The target is the guanine nucleotide exchange factor MSS4 homolog from Endopterygota.

Target sequence: MTEEADFSEQITDGKNKSNVRCQFCNCLMLKAQEGTYNQEEVDVPLMTQKQDRTADSLNSEPLKDFWLVKDMMTFENIGFSNTVDGRKFLVCADCERGPVGYHDLSTRHCYLALKRVVHKDT

Starting minibinder sequence: QFFFNLSSEEDLRRLRFLERVAERYERKKRAGESSAERFFMNEVEFLESGSGFPPTFARIFRENGLGRDADKAYRIMRQFIEAMERRLRQ

Here is the predicted structure of the unmutated complex.
């Protein structure tokens, strides 16, 4: 048994089977079937309760499983943080917790990290 | 200021997104959240860039000189939303 997450049960025809919700406040972020599964390793800052922004590069982890959303207006609920290195980090717009993913300024695509959200219809 | 194709599912989704952005700003301001204006203006910055938005809508924001004035941006966004919603009801 590996400790790697297996998200196959969350994927139907390359898209999210279930609604995607915030881990903390349960608000709906992305409706079922609106994200495209994308696998690419990307360093994303840790979800920390500390507000030490001077150590952002030291407080990141590699994540590799993302819901690709090409148009940010597809989200039911998404917010943006400050720009870092050509990226904006995504947060829950209601509770402002995150990062839950990133927005690539060059392509304008959004990537919501599967490990940082919950997959449930209610 | 007639910019969404209201028979388009994609533009209707965009209109609903704008409604949610406006509603969140209202809620956070009413709740006294200190981040309300900064958070809202981060989303407006995206809209001003025209990223994924019809060029005409992005032009409205740019031509009205929104800058960093959250209340002005909010009023213009609300006026646009209300105009589009009236058209949907026709």
């Amino acid at each position: 048994m590996t400790e790697e997450a297996d998200f196959s049960e969350q994927i139907t025809d390359g898209k999210n089977k279930s609604n995607v919700r915030c881990q903390f406040c349960n608000c709906l972020m992305l409706k079922a079937q609106e994200g495209t599964y994308n696998q690419e390793e990307v360093d994303v800052p840790l979800m920390t309760q500390k507000q030490d922004r001077t150590a952002d590069s030291l407080n990141s982890e590699p994540l590799k499983d993302f819901w690709l959303v090409k148009d940010m207006m597809t989200f039911e609920n998404i917010g943006f943080s400050n720009t870092v290195d050509g990226r904006k980090f995504l947060v829950c717009a209601d509770c402002e917790r995150g990062p839950v993913g990133y927005h690539d300024l060059s392509t304008r695509h959004c990537y919501l990290a599967l490990k940082r959200v919950v997959h449930k219809d209610t | 200021q007639f910019f969404f194709n209201l028979s388009s599912e994609e533009d209707l989704r965009r209109l609903r997104f704008l409604e949610r952005v406006a509603e969140r700003y209202e809620r956070k301001k009413r709740a006294g959240e200190s981040s309300a204006e900064r958070f809202f203006m981060n989303e407006v910055e995206f809209l001003e860039s025209g990223s994924g938005f019809p060029p005409t809508f992005a032009r409205i924001f740019r031509e009205n000189g929104l800058g960093r004035d959250a209340d002005k941006a909010y009023r213009i966004m609300r006026q646009f939303i209300e105009a589009m919603e009236r058209r949907l009801r026709q």

All structures and changes in binding described here are computed predictions, not measurements.

## Mutant 1: Phe17 to Leu

Phe17, in the binder's first helix, rests against target Met72 and Met73. Changing it to Leu is predicted to be strongly detrimental to binding. The mutant has no reliable modelled pose, so its contacts are unknown, but Leu may be a poor substitute for a broad ring against the methionines. The starting design remains the running best.

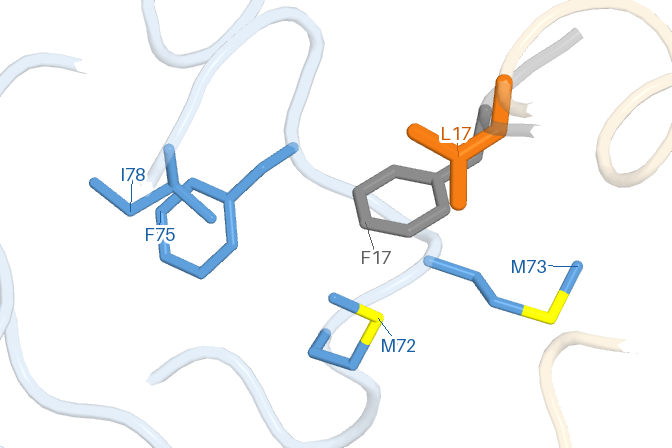
Phe17 to Leu, with the old side chain in gray, the new one in orange, and target Met72, Met73, Phe75 and Ile78 in blue. The close-ups each come from a single predicted structure, whose polar contacts are dashed; the description keeps to bonds found in a majority of the models.

## Mutant 2: Glu33 to Asp

Binder Glu33 lies in a loop, near the like charge of target Glu96. Introduced into the running best, Asp produces a predicted loss in binding, and no dependable pose emerges. Shortening the side chain leaves its negative charge in place, though that alone does not explain the loss. Glu33 stays.

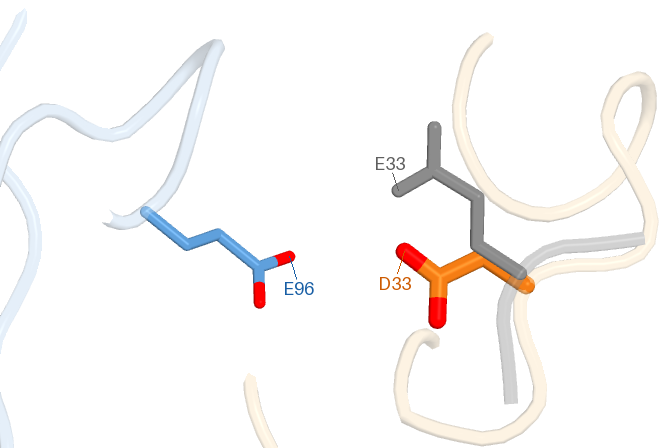
Glu33 to Asp near target Glu96, with the mutant laid onto the earlier design's pose.

## Mutant 3: Ala70 to Gly

Ala70, in binder helix 4, makes no lasting contact with the target. After substitution with Gly, the binder is expected to gain affinity over the running best. Gly70 has no steady partner on the target either, so the contacts do not explain the gain. The substitution is carried forward.

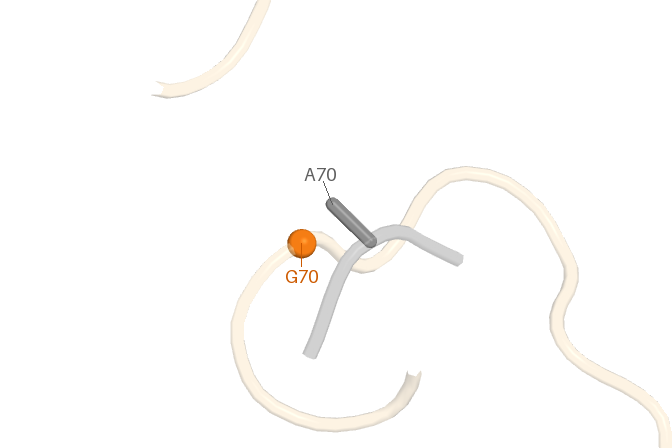
Ala70 to Gly, with no target residue close enough to be drawn.

## Mutant 4: Arg13 to His

In the running best, Arg13 of helix 1 forms a salt bridge with target Asp71. Applied to this binder, His is predicted to be detrimental to binding. His13 instead hydrogen-bonds to the backbone of target Met73. Binder Asn42 and Leu47 gain contacts, while binder Phe53 leaves Met73. The new interactions may not repay the lost salt bridge, and Arg13 is kept.

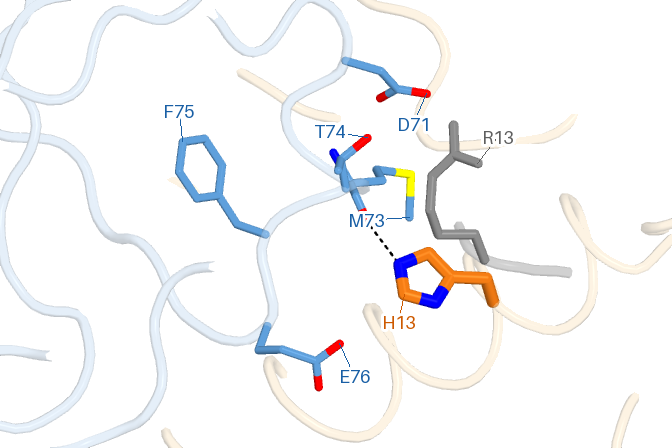
Arg13 to His beside target Asp71, Met73 and Thr74.

## Mutant 5: Phe46 to Arg

Phe46, in binder helix 2, sits against target Met72, Phe80, Lys88 and His103. Introducing Arg produces a large loss in predicted binding, and the mutant cannot be placed with confidence. A long, positive side chain probably suits neither the nonpolar part of this patch nor the charge of Lys88. The running best is unchanged.

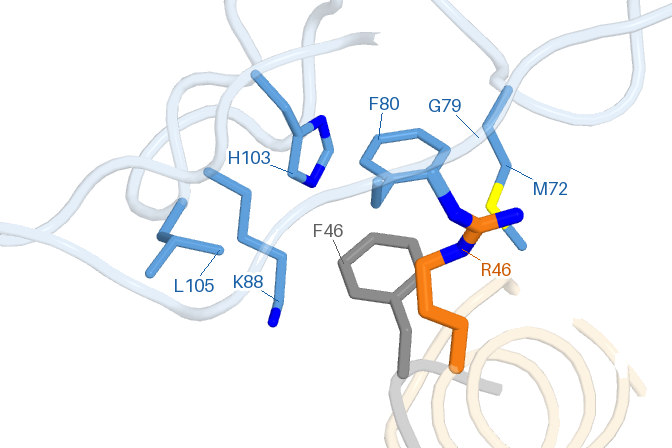
Phe46 to Arg among target Met72, Phe80, Lys88 and His103.

## Mutant 6: Phe46 to Leu

The same binder Phe46, touching target Met72, Phe80, Lys88 and His103, now becomes Leu. The binder is expected to show a gain in affinity over the running best. Leu keeps all these partners. Binder Phe39 moves from target Gly79 and Ala93 to Phe80, which binder Asn42 also packs against, and binder Leu18 reaches target Met73. A smaller nonpolar side chain may let the helix settle more snugly. Leu46 is carried forward with Gly70.

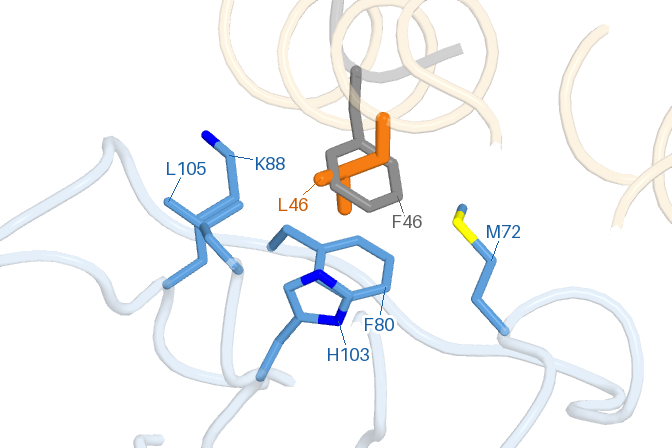
Phe46 to Leu among target Met72, Phe80, Lys88 and His103.

## Mutant 7: Phe17 to Tyr

Binder Phe17 still lies against target Met72 and Met73. Replacing it with Tyr is predicted to benefit binding. Tyr17 holds both methionines, although binder Leu18 loses touch with Met73. Unlike Leu, Tyr preserves the six-membered aromatic ring, which likely maintains the fit, but no new contact accounts for the gain. Tyr17 joins the running best.

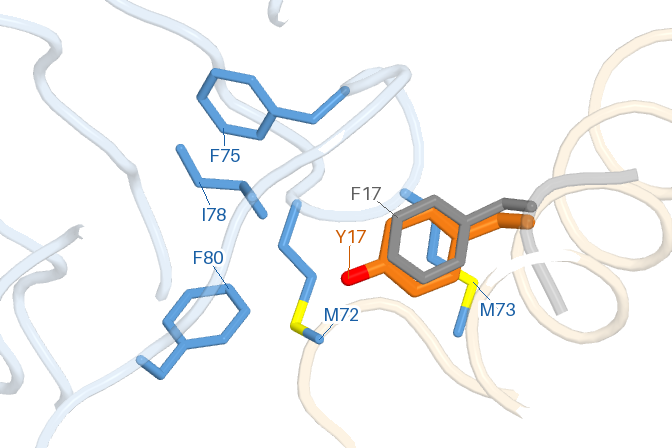
Phe17 to Tyr beside target Met72, Met73, Phe75, Ile78 and Phe80.

## Mutant 8: Arg13 to His

In the current binder, Arg13 only grazes target Met73. Introduced into this running best, His produces no net change in predicted binding. It again hydrogen-bonds to the Met73 backbone, while binder Leu18 and Glu43 meet target Met73 and Met72, respectively. The substitution probably costs less than before because Arg13 now has no salt bridge to lose. It is not carried forward.

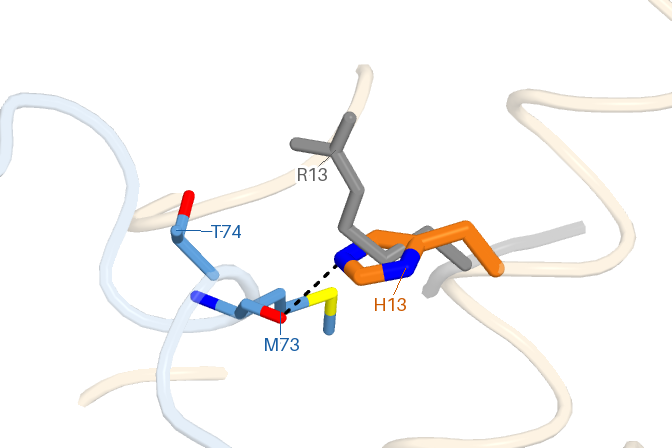
Arg13 to His near target Met73 and Thr74.

## Mutant 9: Phe53 to Met

Phe53, in a binder loop, leans on target Met73. After substitution with Met, the binder is expected to roughly match the running best in affinity. Met53 makes the same contact, suggesting that a ring is unnecessary here. Binder Arg13 regains its salt bridge to target Asp71, while binder Lys28 loses a hydrogen bond to target Ala93. Phe53 stays.

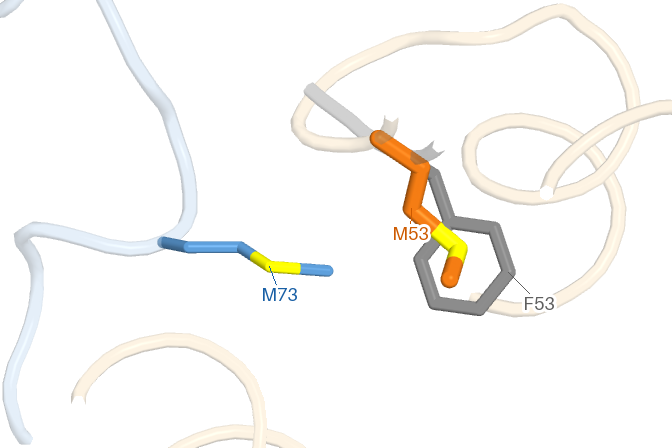
Phe53 to Met next to target Met73.

## Mutant 10: Tyr17 to His

Binder Tyr17 spans target Met72 and Met73. His at this position is predicted to be highly detrimental to binding. It reaches only Met73, and packing is also lost between binder Lys28 and target Asp94, and between binder Phe39 and target Phe80. The smaller, more polar ring likely covers the methionines poorly. Tyr17 is retained.

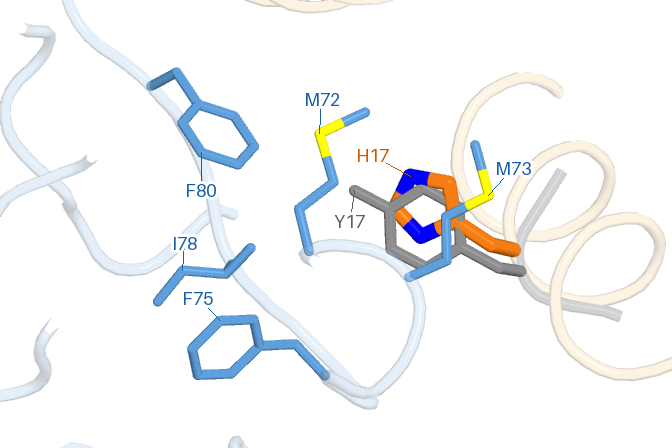
Tyr17 to His beside target Met72, Met73 and Phe80.

## Mutant 11: Lys28 to Tyr

Lys28, in binder helix 1, hydrogen-bonds to the backbone of target Ala93 and Asp94, lies against Asp94 and forms a salt bridge with Glu96. Introducing Tyr produces a large computed loss in binding. Tyr28 keeps the hydrogen bonds and packing but lacks the salt bridge, which points to the positive charge as the important feature. Lys28 stays.

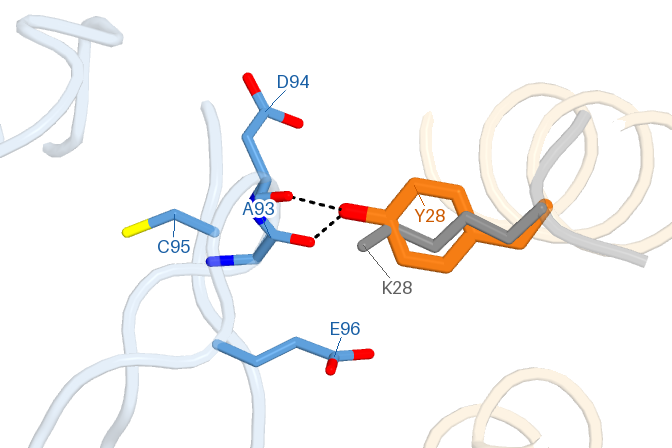
Lys28 to Tyr near target Ala93, Asp94, Cys95 and Glu96.

## Mutant 12: Ser35 to Asn

Ser35, in binder helix 2, hydrogen-bonds to target Glu96. With Asn in its place, the binder is expected to show a large loss in affinity relative to the running best. Its position on the target becomes uncertain. Asn can also donate hydrogen bonds, but its bulkier amide may not fit where the short hydroxyl does. Ser35 is kept.

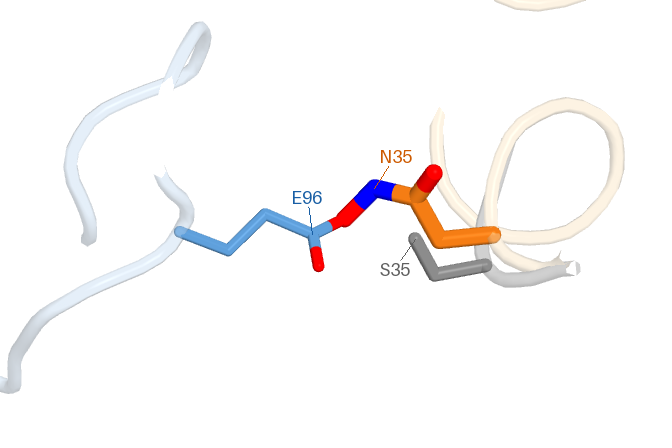
Ser35 to Asn next to target Glu96.

## Mutant 13: Asn42 to Phe

Asn42, in binder helix 2, lies along target Phe80 and Ser81, hydrogen-bonding to their backbone and to target Asn82. Applied to this binder, Phe is predicted to be detrimental to binding. The ring touches the same residues without the hydrogen bonds, and binder Phe39 loses Phe80. Nonpolar bulk seems a poor exchange for a well-placed amide, and Asn42 remains.

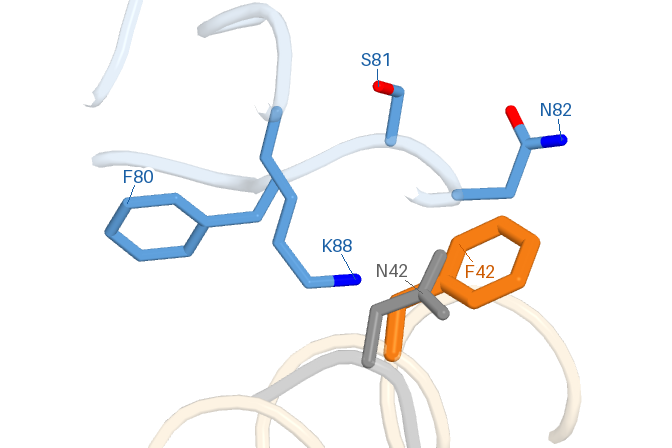
Asn42 to Phe alongside target Phe80, Ser81, Asn82 and Lys88.

## Mutant 14: Phe39 to Lys

Phe39, in binder helix 2, contacts target Phe80, Val91 and Glu96. Introduced into the running best, Lys produces a steep loss in predicted binding. Lys39 forms a salt bridge with Glu96 but gives up Phe80 and Val91. The new charge pair apparently cannot replace that hydrophobic packing. Phe39 stays.

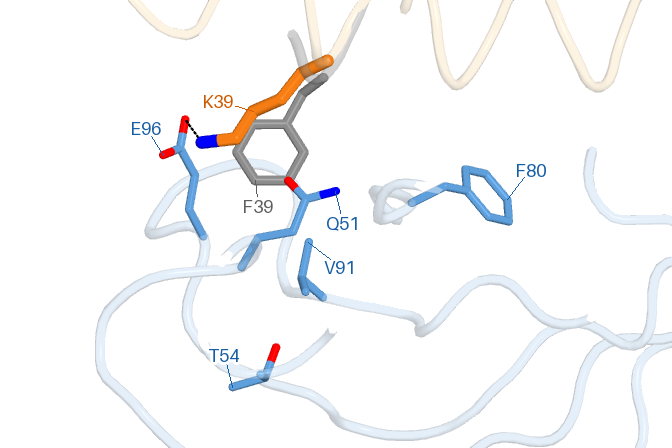
Phe39 to Lys near target Phe80, Val91 and Glu96.

## Mutant 15: Arg14 to Ala

Arg14, in binder helix 1, forms a salt bridge with target Asp71 and rests on Met73. After substitution with Ala, the binder is expected to show far lower affinity than the running best. Ala14 has no steady contact, and the pose shifts: some contacts appear elsewhere, but binder Tyr17 leaves target Met72 and binder Arg20 loses its hydrogen bond to the backbone of target Glu76. Arg14 likely anchors the helix, and it is kept.

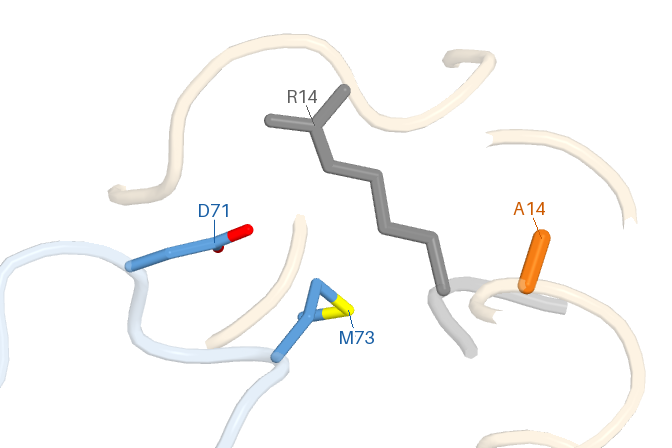
Arg14 to Ala beside target Asp71 and Met73.

## Mutant 16: Arg20 to Tyr

Arg20, in binder helix 1, packs against target Glu76, pairs with its charge and hydrogen-bonds to the backbone of target Phe75 and Glu76. Tyr here is predicted to be severely detrimental to binding. No trustworthy pose results. A neutral, rigid ring probably cannot reproduce the charge and multiple hydrogen-bond donors of Arg. Arg20 remains.

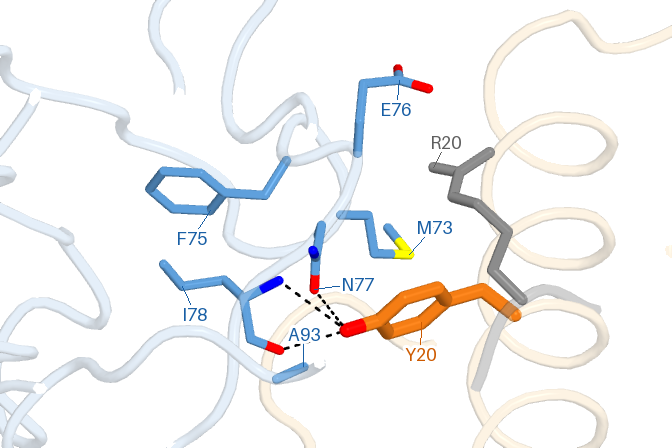
Arg20 to Tyr near target Phe75, Glu76 and Asn77.

## Mutant 17: Leu46 to Asn

Binder Leu46 nestles among target Met72, Phe80, Lys88 and His103. Introducing Asn produces a loss in modelled binding. Asn46 retains only Met72 and Lys88, and binder Arg24 loses its hydrogen bond to target Asn77. Since Asn is close to Leu in shape, its polarity is the likely problem. Leu46 stays.

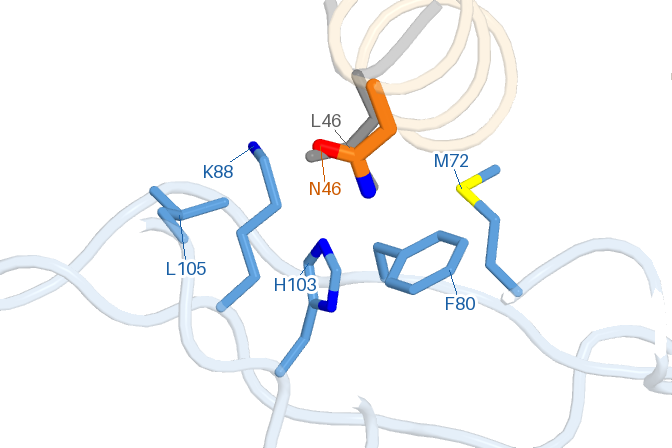
Leu46 to Asn among target Met72, Phe80, Lys88 and His103.

## Mutant 18: Leu46 to Phe

Binder Leu46, with those same partners, now reverts to the original Phe. The binder is expected to show a large loss in affinity relative to the running best. Phe46 touches only target Met72 and His103. Binder Phe39 and Asn42 stop packing against target Phe80, and Asn42 loses its hydrogen bond to the backbone of target Ser81. This supports the idea that extra bulk here keeps helix 2 from seating well. Leu46 is retained.

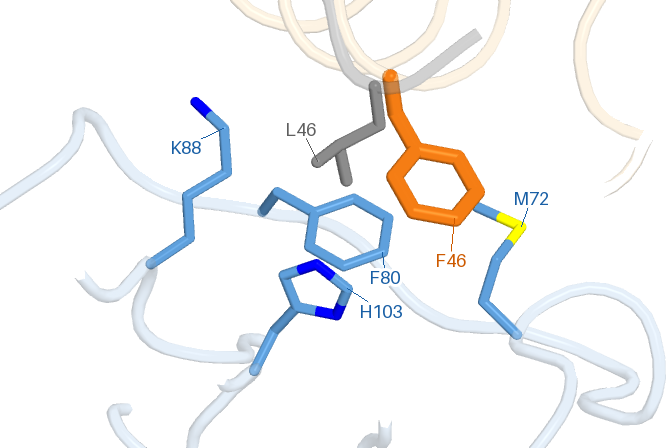
Leu46 to Phe among target Met72, Phe80, Lys88 and His103.

## Mutant 19: Arg24 to Met

Arg24, in binder helix 1, hydrogen-bonds to target Asn77 and touches Ala93. Applied to this binder, Met is predicted to be about neutral for binding. Met24 lies against target Ala93 and Asp94. Binder Lys28 stops packing against Asp94, and binder Phe39 trades target Phe80 and Val91 for Ala93. The gains and losses may cancel, and Arg24 stays.

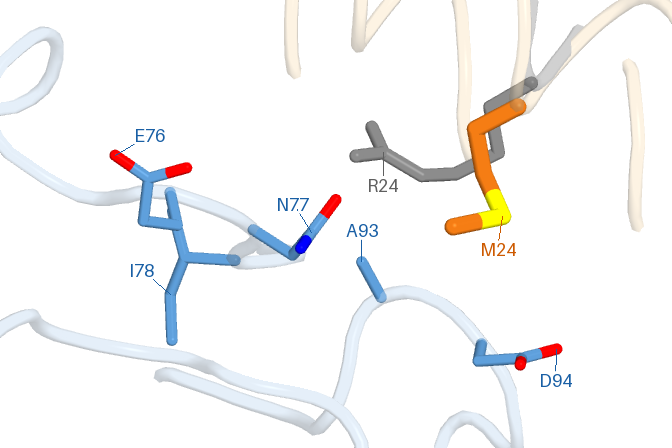
Arg24 to Met near target Asn77, Ala93 and Asp94.

## The resulting binder

The best design combines Phe17 to Tyr, Phe46 to Leu and Ala70 to Gly. It is predicted to bind far better than the starting design, with a confidently modelled interface.

Final sequence: QFFFNLSSEEDLRRLRYLERVAERYERKKRAGESSAERFFMNEVELLESGSGFPPTFARIFRENGLGRDGDKAYRIMRQFIEAMERRLRQ

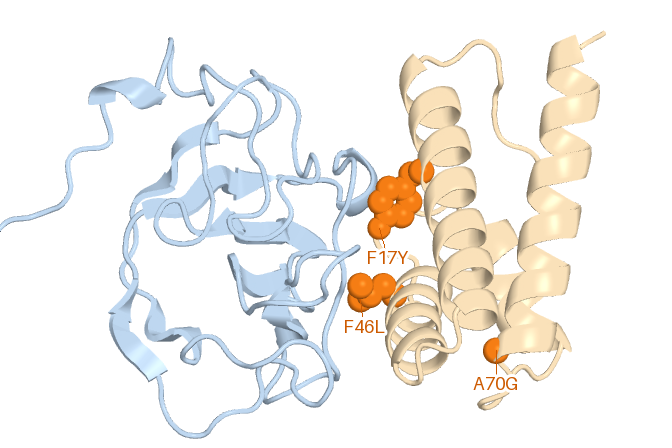
The final complex, with the target in pale blue, the binder in pale orange and the side chains that differ from the start as orange spheres.

## What this target wants from a binder

Binder helices 1 and 2 carry most of the interface. Against the target's nonpolar surface around Met72, Met73, Phe80 and Val91, the predictions favor a large aromatic ring at binder position 17, preferably Tyr, along with Phe at 39 and the compact, nonpolar Leu at 46.

Around that core, they favor positive side chains facing the target's acids: binder Arg14 with Asp71, Arg20 with Glu76 and Lys28 with Glu96. They also favor keeping the small hydrogen-bonding residues, binder Ser35 for target Glu96 and binder Asn42 for target Phe80 through Asn82. Binder positions 24 and 53 tolerate Met, while the cost of His at 13 depends on the rest of the design. Gly70 is favored for reasons the contacts do not reveal.

The predictions argue against Leu or His at binder position 17, bulky or polar residues at 46, Lys at 39, Asp at 33 and Asn at 35. They also discourage trimming Arg14 or exchanging the polar side chains at 20, 28 and 42 for aromatic rings.